# Fitting a helical minibinder to a lipocalin-like protein

The target is a lipocalin-like domain-containing protein from Alphaproteobacteria: MRLAHRRICRRRVIRWPQWPNRKPRRKKMPDVAGTWRYITCTAHDGKGNKLPDPYSPLTEGRLYLSADGRMMSVLCDHAQDFAPGQARFYSSYCGRYSSDGGTLITKVYAASDPSRVGGEQVRGVRFEGERMVLSPPPAKMGDVMQHREIYWERLSSI

The starting binder has 79 residues: SSSSLSPAERRRRYREAIEEAARLLEEEGPEAAREALKRAAGGSESALFVVDFALNLLELGVYEEYEDAVIDLFAFFTE

Predicted starting complex, target first:
Amino acid sequence: MRLAHRRICRRRVIRWPQWPNRKPRRKKMPDVAGTWRYITCTAHDGKGNKLPDPYSPLTEGRLYLSADGRMMSVLCDHAQDFAPGQARFYSSYCGRYSSDGGTLITKVYAASDPSRVGGEQVRGVRFEGERMVLSPPPAKMGDVMQHREIYWERLSSI
Amino acid sequence: SSSSLSPAERRRRYREAIEEAARLLEEEGPEAAREALKRAAGGSESALFVVDFALNLLELGVYEEYEDAVIDLFAFFTE
């Protein structure tokens, strides 16, 4: 594959070097480390009702989780035009992370929202096939509790 | 010499490098801009992600709105 990475299968034949069988071990969650591309973010009220998506369909994003425990997350609306008085959505933060496979926690070093600096960003982690789904804690939005799920696709492993 | 720059001077250097990259992006294209950012970021693999992120914001034309956040990422990943 090259721009993304690897080699190999234009026909039905796939060929990777045979890896040794790993010793059977306790079930574990997929590794969160790597580079990820934002796909979409959905929102629900926790009672099964869909809420409007929190981000525009032109939102782009990247998430990097290094093997040495550093991370960055960036989301940005790529729209070229905005209504009068409408600000471009942009959110970034970085810091040191840990994960047990079900929770991702970042101690924030820097953020576009200064109120986050020195605090923690907590995300529930689950996988939907190859996609990583990150869930921030529910937040009150007017008179409803908004439950978000942010969908990421892997660009590379660590 | 430059290896003894204060934190403020290092952040100013990052800012100057990104401004140079913005000019190169317009005049020569994204590869020239990327190389300028890489010079400022140093050689770590983690720093390359910050370079690519900064380049994306330059290509969108929105870097100036988020300059402080980008400089923080440079500082965090380049030391």

The site is a face of β-strands with neighbouring loops. The target's Y64, M72, V74, Y90 and C94 offer aromatic and nonpolar surface, bordered by R70, H78 and R88. The binder lays helix 3 (including F49 and F53) and helix 4 (including L73, F76 and F77) across it.

All structures and binding outcomes here are computed predictions, with no measurements behind them. Each variant is compared with the parent, meaning the best design up to that point.

## The loops around target H78 and R88

V62I/Y66V gives a predicted gain and becomes the parent. In helix 4, V62 rests against the target's R88, and the longer isoleucine also reaches target C76. Valine at 66 gives up the tyrosine's contacts with target R88 and Y90, and the binder shifts. Extra reach, reduced bulk or both could be responsible.

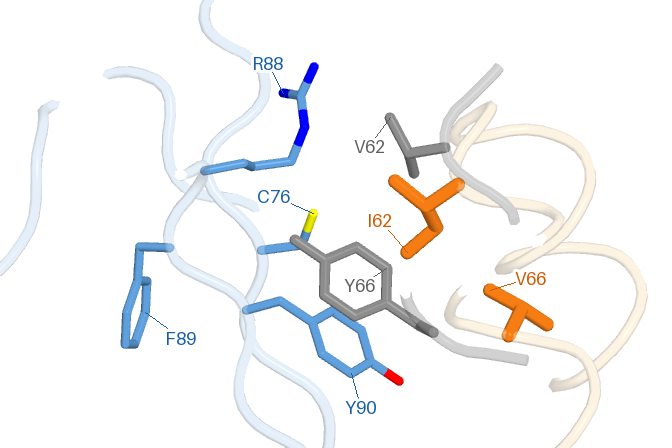
V62I/Y66V beside target C76, R88 and Y90, with old side chains gray, new ones orange and target residues blue. In every panel, a dashed line is a polar contact in that particular model; the description keeps to bonds found in a majority of the models.

N56H is predicted to boost binding and is also kept. Asparagine at this helix 3 position has no lasting contact, whereas histidine hydrogen-bonds to the target's H78. Its ring probably carries a polar atom far enough to engage that loop.

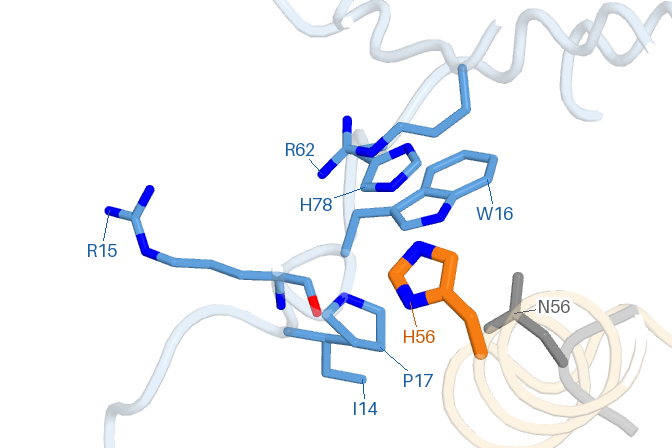
N56H with target W16, R62 and H78 among its neighbours.

## The strand face and its margins

F49V/V66M is less likely to bind, by the model. The binder's F49 spans target T35 and Y64, but valine reaches only Y64, and the pose moves. At 66, valine now lies against target Y90, as does the methionine replacing it. The missing ring is a plausible cause, though the pair cannot establish that.

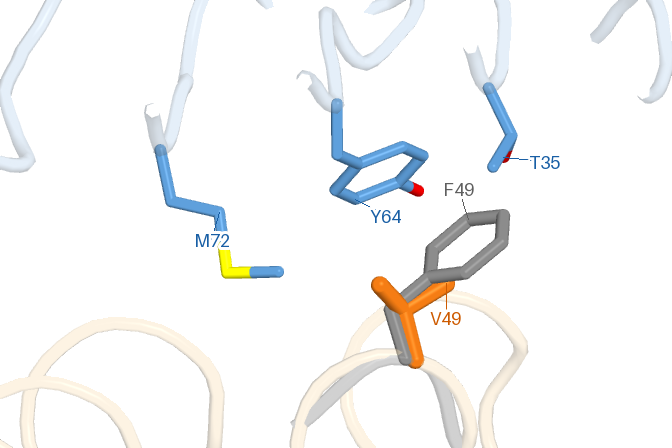
F49V near target T35, Y64 and M72, with the old binder overlaid on the new pose.

A75S/T78E brings a large predicted loss. Near the end of helix 4, serine drops alanine's faint contact with target Y109, while glutamate grazes target R70, where threonine had no regular partner. The binder shifts, but these marginal contacts do little to explain the result.

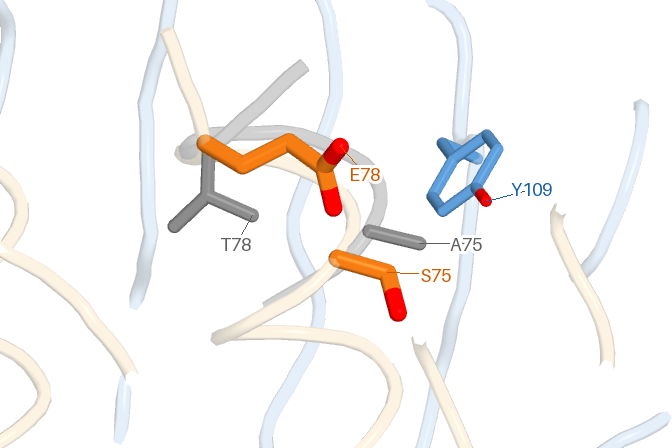
A75S/T78E shown with target Y109.

V66Y, which restores the starting residue, is predicted to diminish binding sharply. Both side chains meet target Y90, but the binder repositions with tyrosine. The ring may be too bulky for this arrangement, which suggests that valine contributed to the earlier predicted gain.

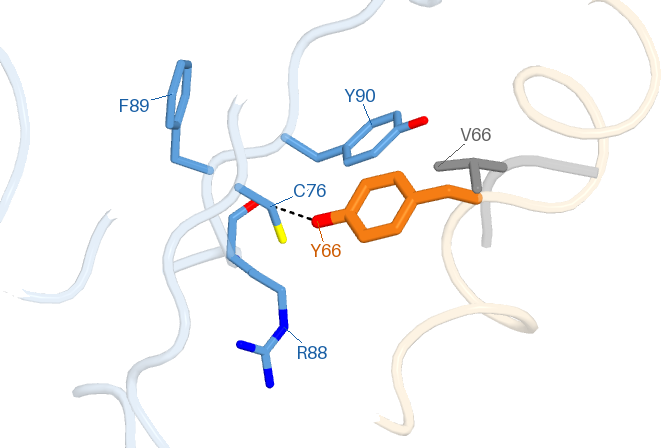
V66Y beside target C76, R88, F89 and Y90.

With E28Y/V50T, the model makes binding much less likely. Position 28, in helix 1, has no consistent target contact either way. Threonine at 50 brushes target M72 as valine does, but the neighbouring F49 loses target T35. A hydroxyl may suit this nonpolar spot poorly, although the helix 1 edit could also matter.

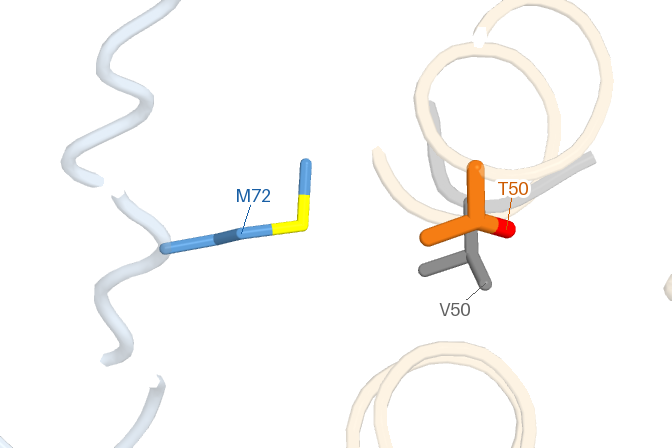
V50T next to target M72.

F53Y produces a large predicted gain and becomes the parent. This helix 3 ring keeps target M72 and V74 while trading Y90 for R62. As the pose adjusts, the binder's F49 picks up target L63. Tyrosine plausibly suits a boundary between nonpolar residues and arginine, though no hydrogen bond is identified, and some of the benefit may come from reseating the helix.

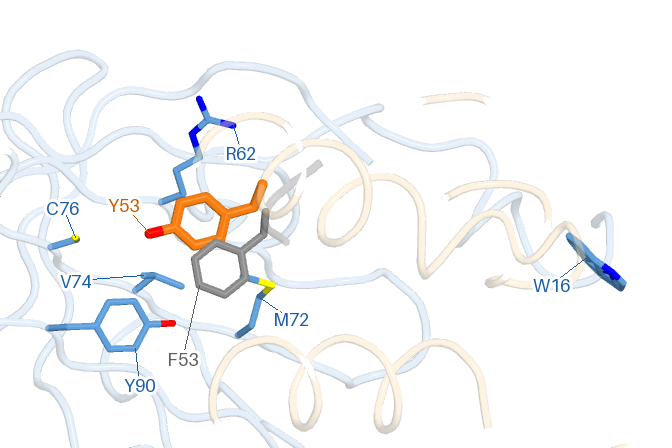
F53Y among target R62, M72, V74 and Y90.

## Along helix 4 and across to helix 3

D52Q/E65Y is predicted to weaken binding greatly. Neither residue at 52, in helix 3, holds a target contact. Tyrosine at 65 still lies against target R88 but cannot form glutamate's salt bridge. The binder shifts, separating its S46, F49 and D72 from target R70, L63 and A110, respectively. The lost charge pair is one likely contributor.

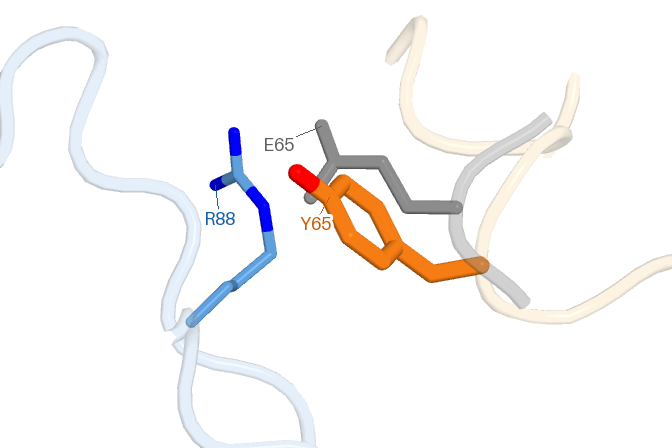
E65Y beside target R88.

For I62M/F77Y, the predicted loss is large. In the parent, I62 meets target C76 and R88, while F77 nestles among target Y64, R70, M71 and M72. The variant cannot be placed reliably, so its contacts are unknown. A hydroxyl might crowd the space at 77, or flexible methionine might fit less well at 62.

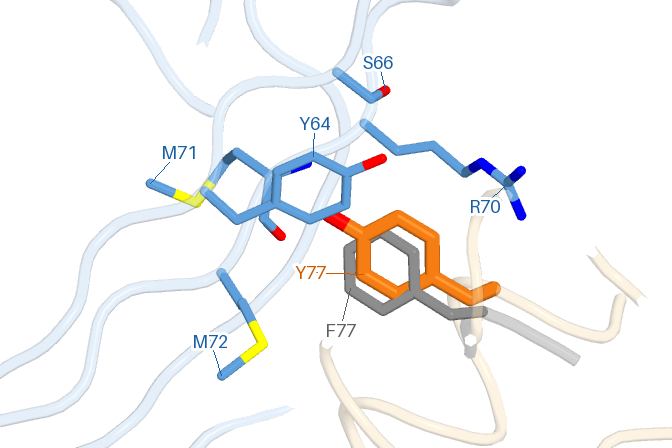
F77Y near target Y64, R70, M71 and M72, with the variant overlaid on the parent's pose.

A69M/V70S is much less likely to bind, by the model. The binder's A69 sits against target Y90, and its V70 grazes the same ring. Methionine loses that contact, and serine instead brushes target M72. In the shifted pose, binder S46 loses its hydrogen bond and F49 leaves target R62 and L63. There may be little room at 69, but the serine is not tested separately.

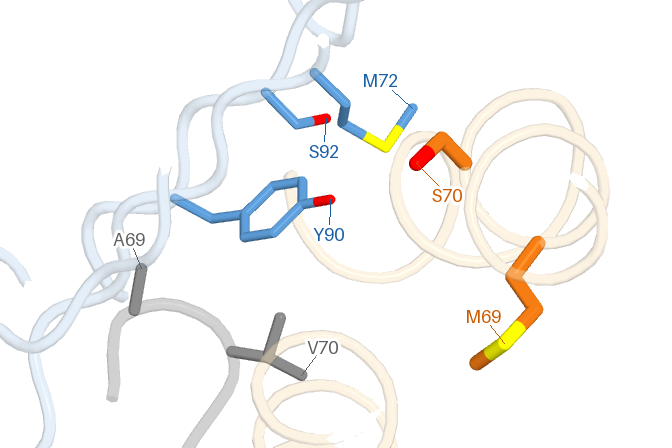
A69M/V70S near target M72, Y90 and S92, with the old binder overlaid on the new pose.

D72K is predicted to diminish binding severely. Aspartate rests on target A110, which lysine only skims. The binder moves, and its F49, on the other helix, loses target R62, L63 and M72. Since aspartate has no salt bridge here, lysine's length could be at fault as easily as its charge.

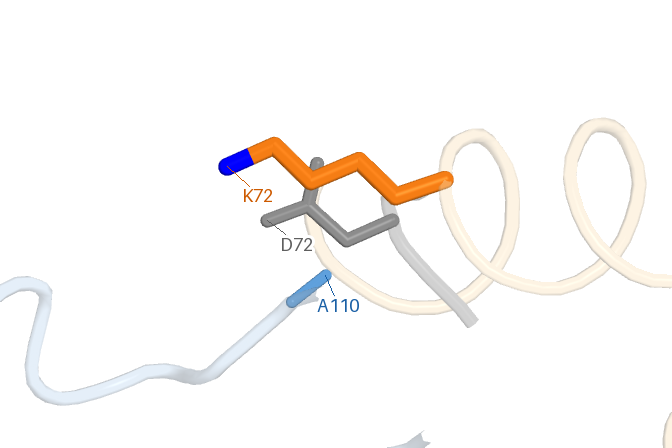
D72K next to target A110.

F77Q also gives a large predicted loss. Glutamine retains none of the ring's contacts with target Y64, R70, M71 and M72, and the binder adopts a different pose altogether. A flexible amide seems unable to replace this broad nonpolar anchor.

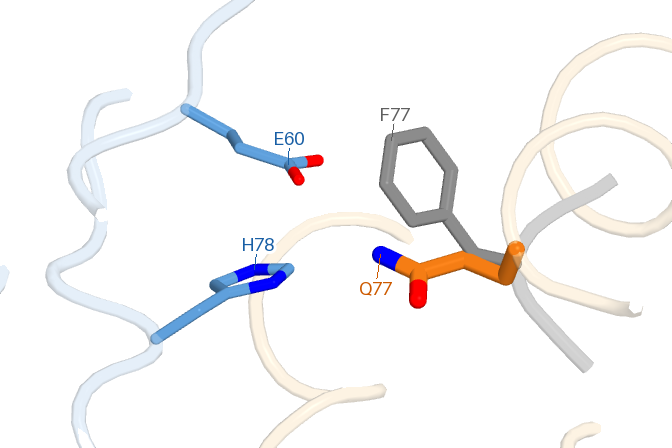
F77Q with target E60 and H78, the old binder overlaid on the new pose.

Y53A/V70L makes binding far less likely, by the model. Alanine removes the ring that covers target R62, M72 and V74, while leucine enlarges a side chain that only grazes target Y90. No dependable pose emerges. Emptying the space at 53 is the more obvious explanation, but leucine may share the blame.

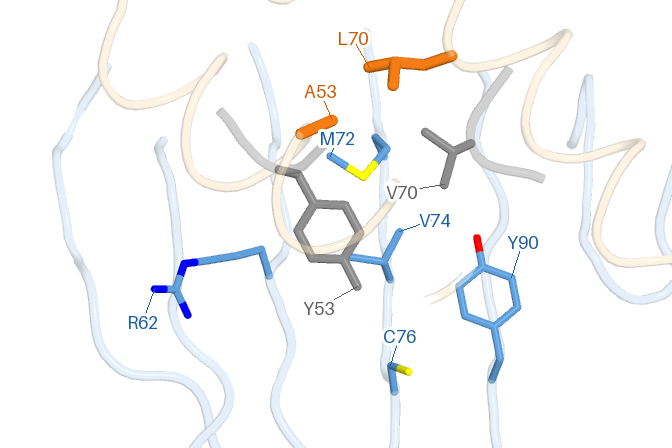
Y53A/V70L with target R62, M72, V74, C76 and Y90.

## Helix 3 and the polar rim

A large predicted loss follows F49T. In this parent, the phenylalanine stretches across target T35, R62, L63, Y64 and M72, whereas threonine reaches only Y64. Valine showed the same limited reach, so both results point to a need for a broad side chain.

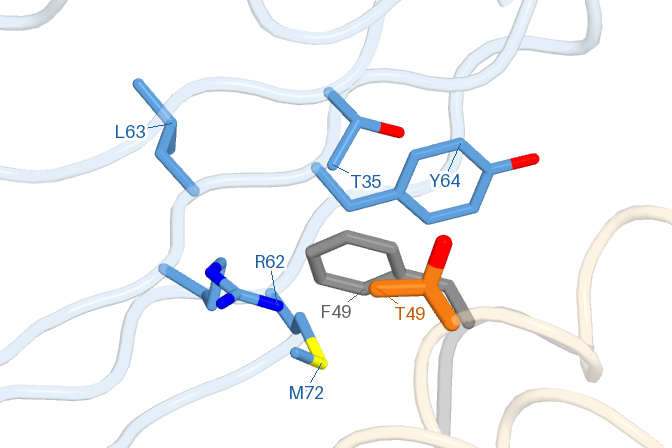
F49T against target T35, R62, L63, Y64 and M72.

D52N is predicted to diminish binding. Neither side chain has a persistent target partner, and binder S46 even gains a contact with target Y64, so the contacts do not explain it. The negative charge might help at a distance against this arginine-rich target.

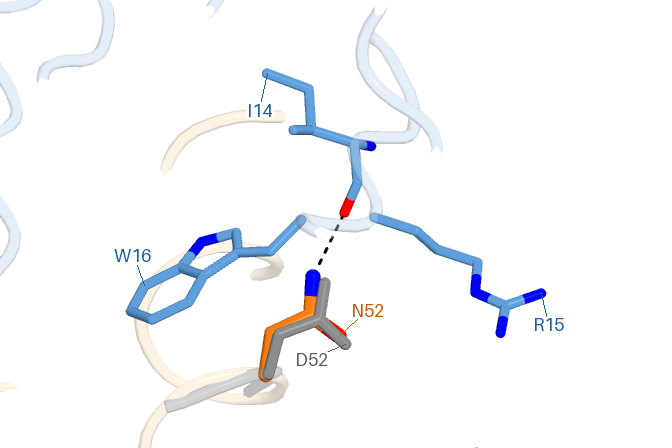
D52N near target I14, R15 and W16, with the old binder overlaid on the new pose.

E65Q, back on helix 4, leads to a large predicted loss. Glutamine is about the size of glutamate but neutral. The salt bridge to target R88 disappears, only a glancing contact remains, and the binder shifts. This is good evidence that the charge matters at 65.

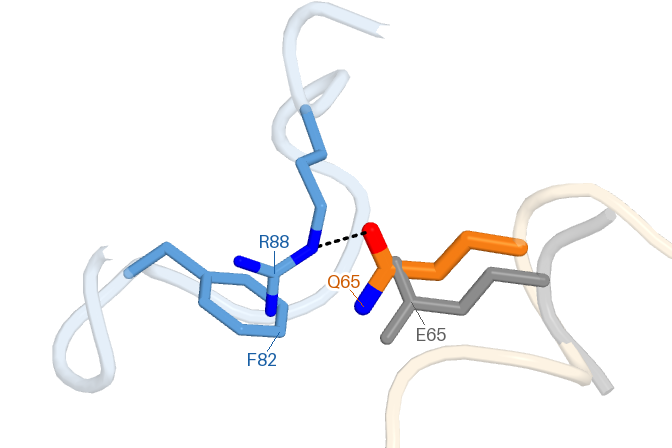
E65Q beside target F82 and R88.

S46R/V66Y is much less likely to bind, by the model. Serine hydrogen-bonds to target R70. Arginine instead forms a salt bridge with target D68, but presses its positive charge close to R70. Tyrosine at 66 keeps target Y90 and adds S112, while binder Y53, I62 and D72 each lose a contact as the pose moves. V66Y fared badly alone in an earlier parent, so the arginine's own effect is unclear.

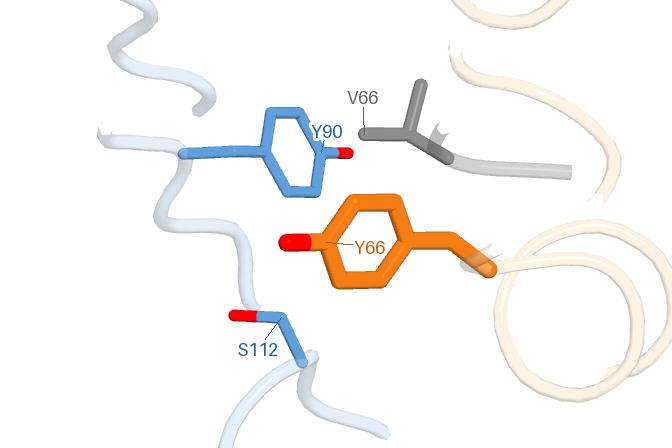
V66Y with target Y90 and S112.

V50A is predicted to reduce binding steeply, although valine only brushes target M72. Alanine loses that touch and the binder slides. Its F49 leaves target R62, L63 and M72 for I158, D52 meets target Y64, and Y53 hydrogen-bonds to target Y90. The new contacts evidently do not compensate. Valine may help hold helix 3 in place, which would also fit the threonine variant.

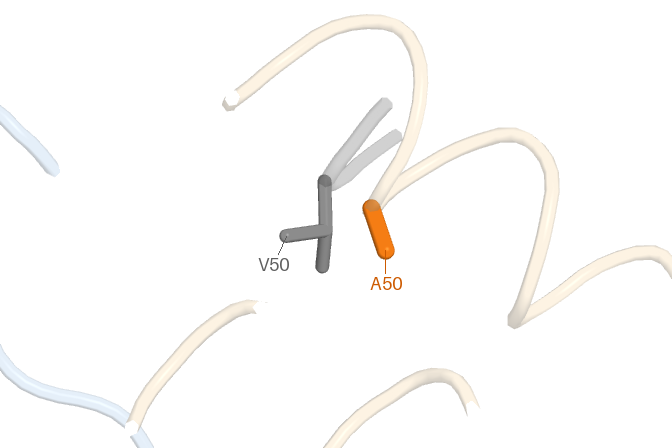
V50A with the old binder overlaid on the new pose and no target residue close enough to draw.

D52E yields a large predicted loss despite keeping the charge. Neither acid has a lasting target contact, yet the binder shifts, losing the hydrogen bond from its S46 to target R70 and the contact from its D72 to target A110. Charge alone therefore cannot account for the preference for aspartate, and the reason remains unresolved.

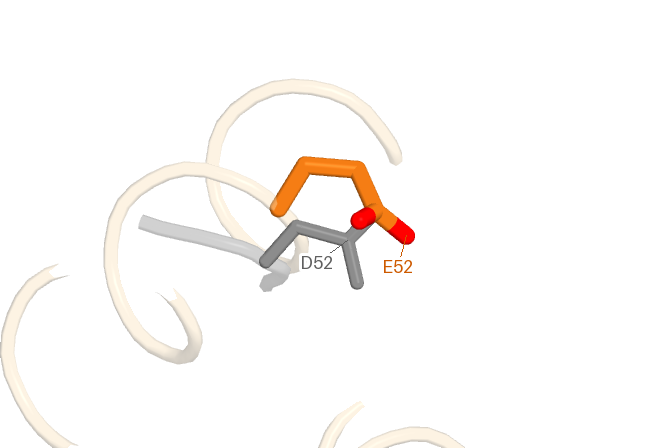
D52E, with no target residue close enough to draw.

## What the target wants

The best design carries F53Y/N56H/I62-forming V62I/Y66V. It has a confidently modelled interface and is predicted to bind far better than the start.

Its sequence is: SSSSLSPAERRRRYREAIEEAARLLEEEGPEAAREALKRAAGGSESALFVVDYALHLLELGIYEEVEDAVIDLFAFFTE

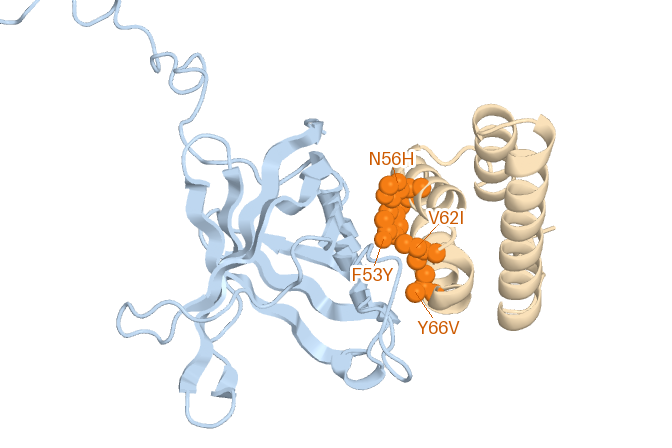
The whole final complex, with the target pale blue, the binder pale orange and side chains that differ from the start as orange spheres.

The predictions favor aromatic rings across the strands: binder F49 and F77 around target Y64 and M72, and Y53 where target M72 and V74 meet R62. Binder L73 and F76 extend this surface over target C94, though neither is varied here.

Near target Y90, they favor compact side chains, with valine at 66 and, less certainly, alanine at 69. Binder I62 reaches target C76 and R88. Around the rim, the preferred design pairs binder E65 with target R88, H56 with target H78, and S46 with target R70.

The predictions argue against replacing the rings with small or polar side chains, putting tyrosine at 66, neutralizing E65 or placing lysine at 72. They also favor keeping binder V50 and D52, where even modest edits bring predicted losses despite little or no direct contact with the target.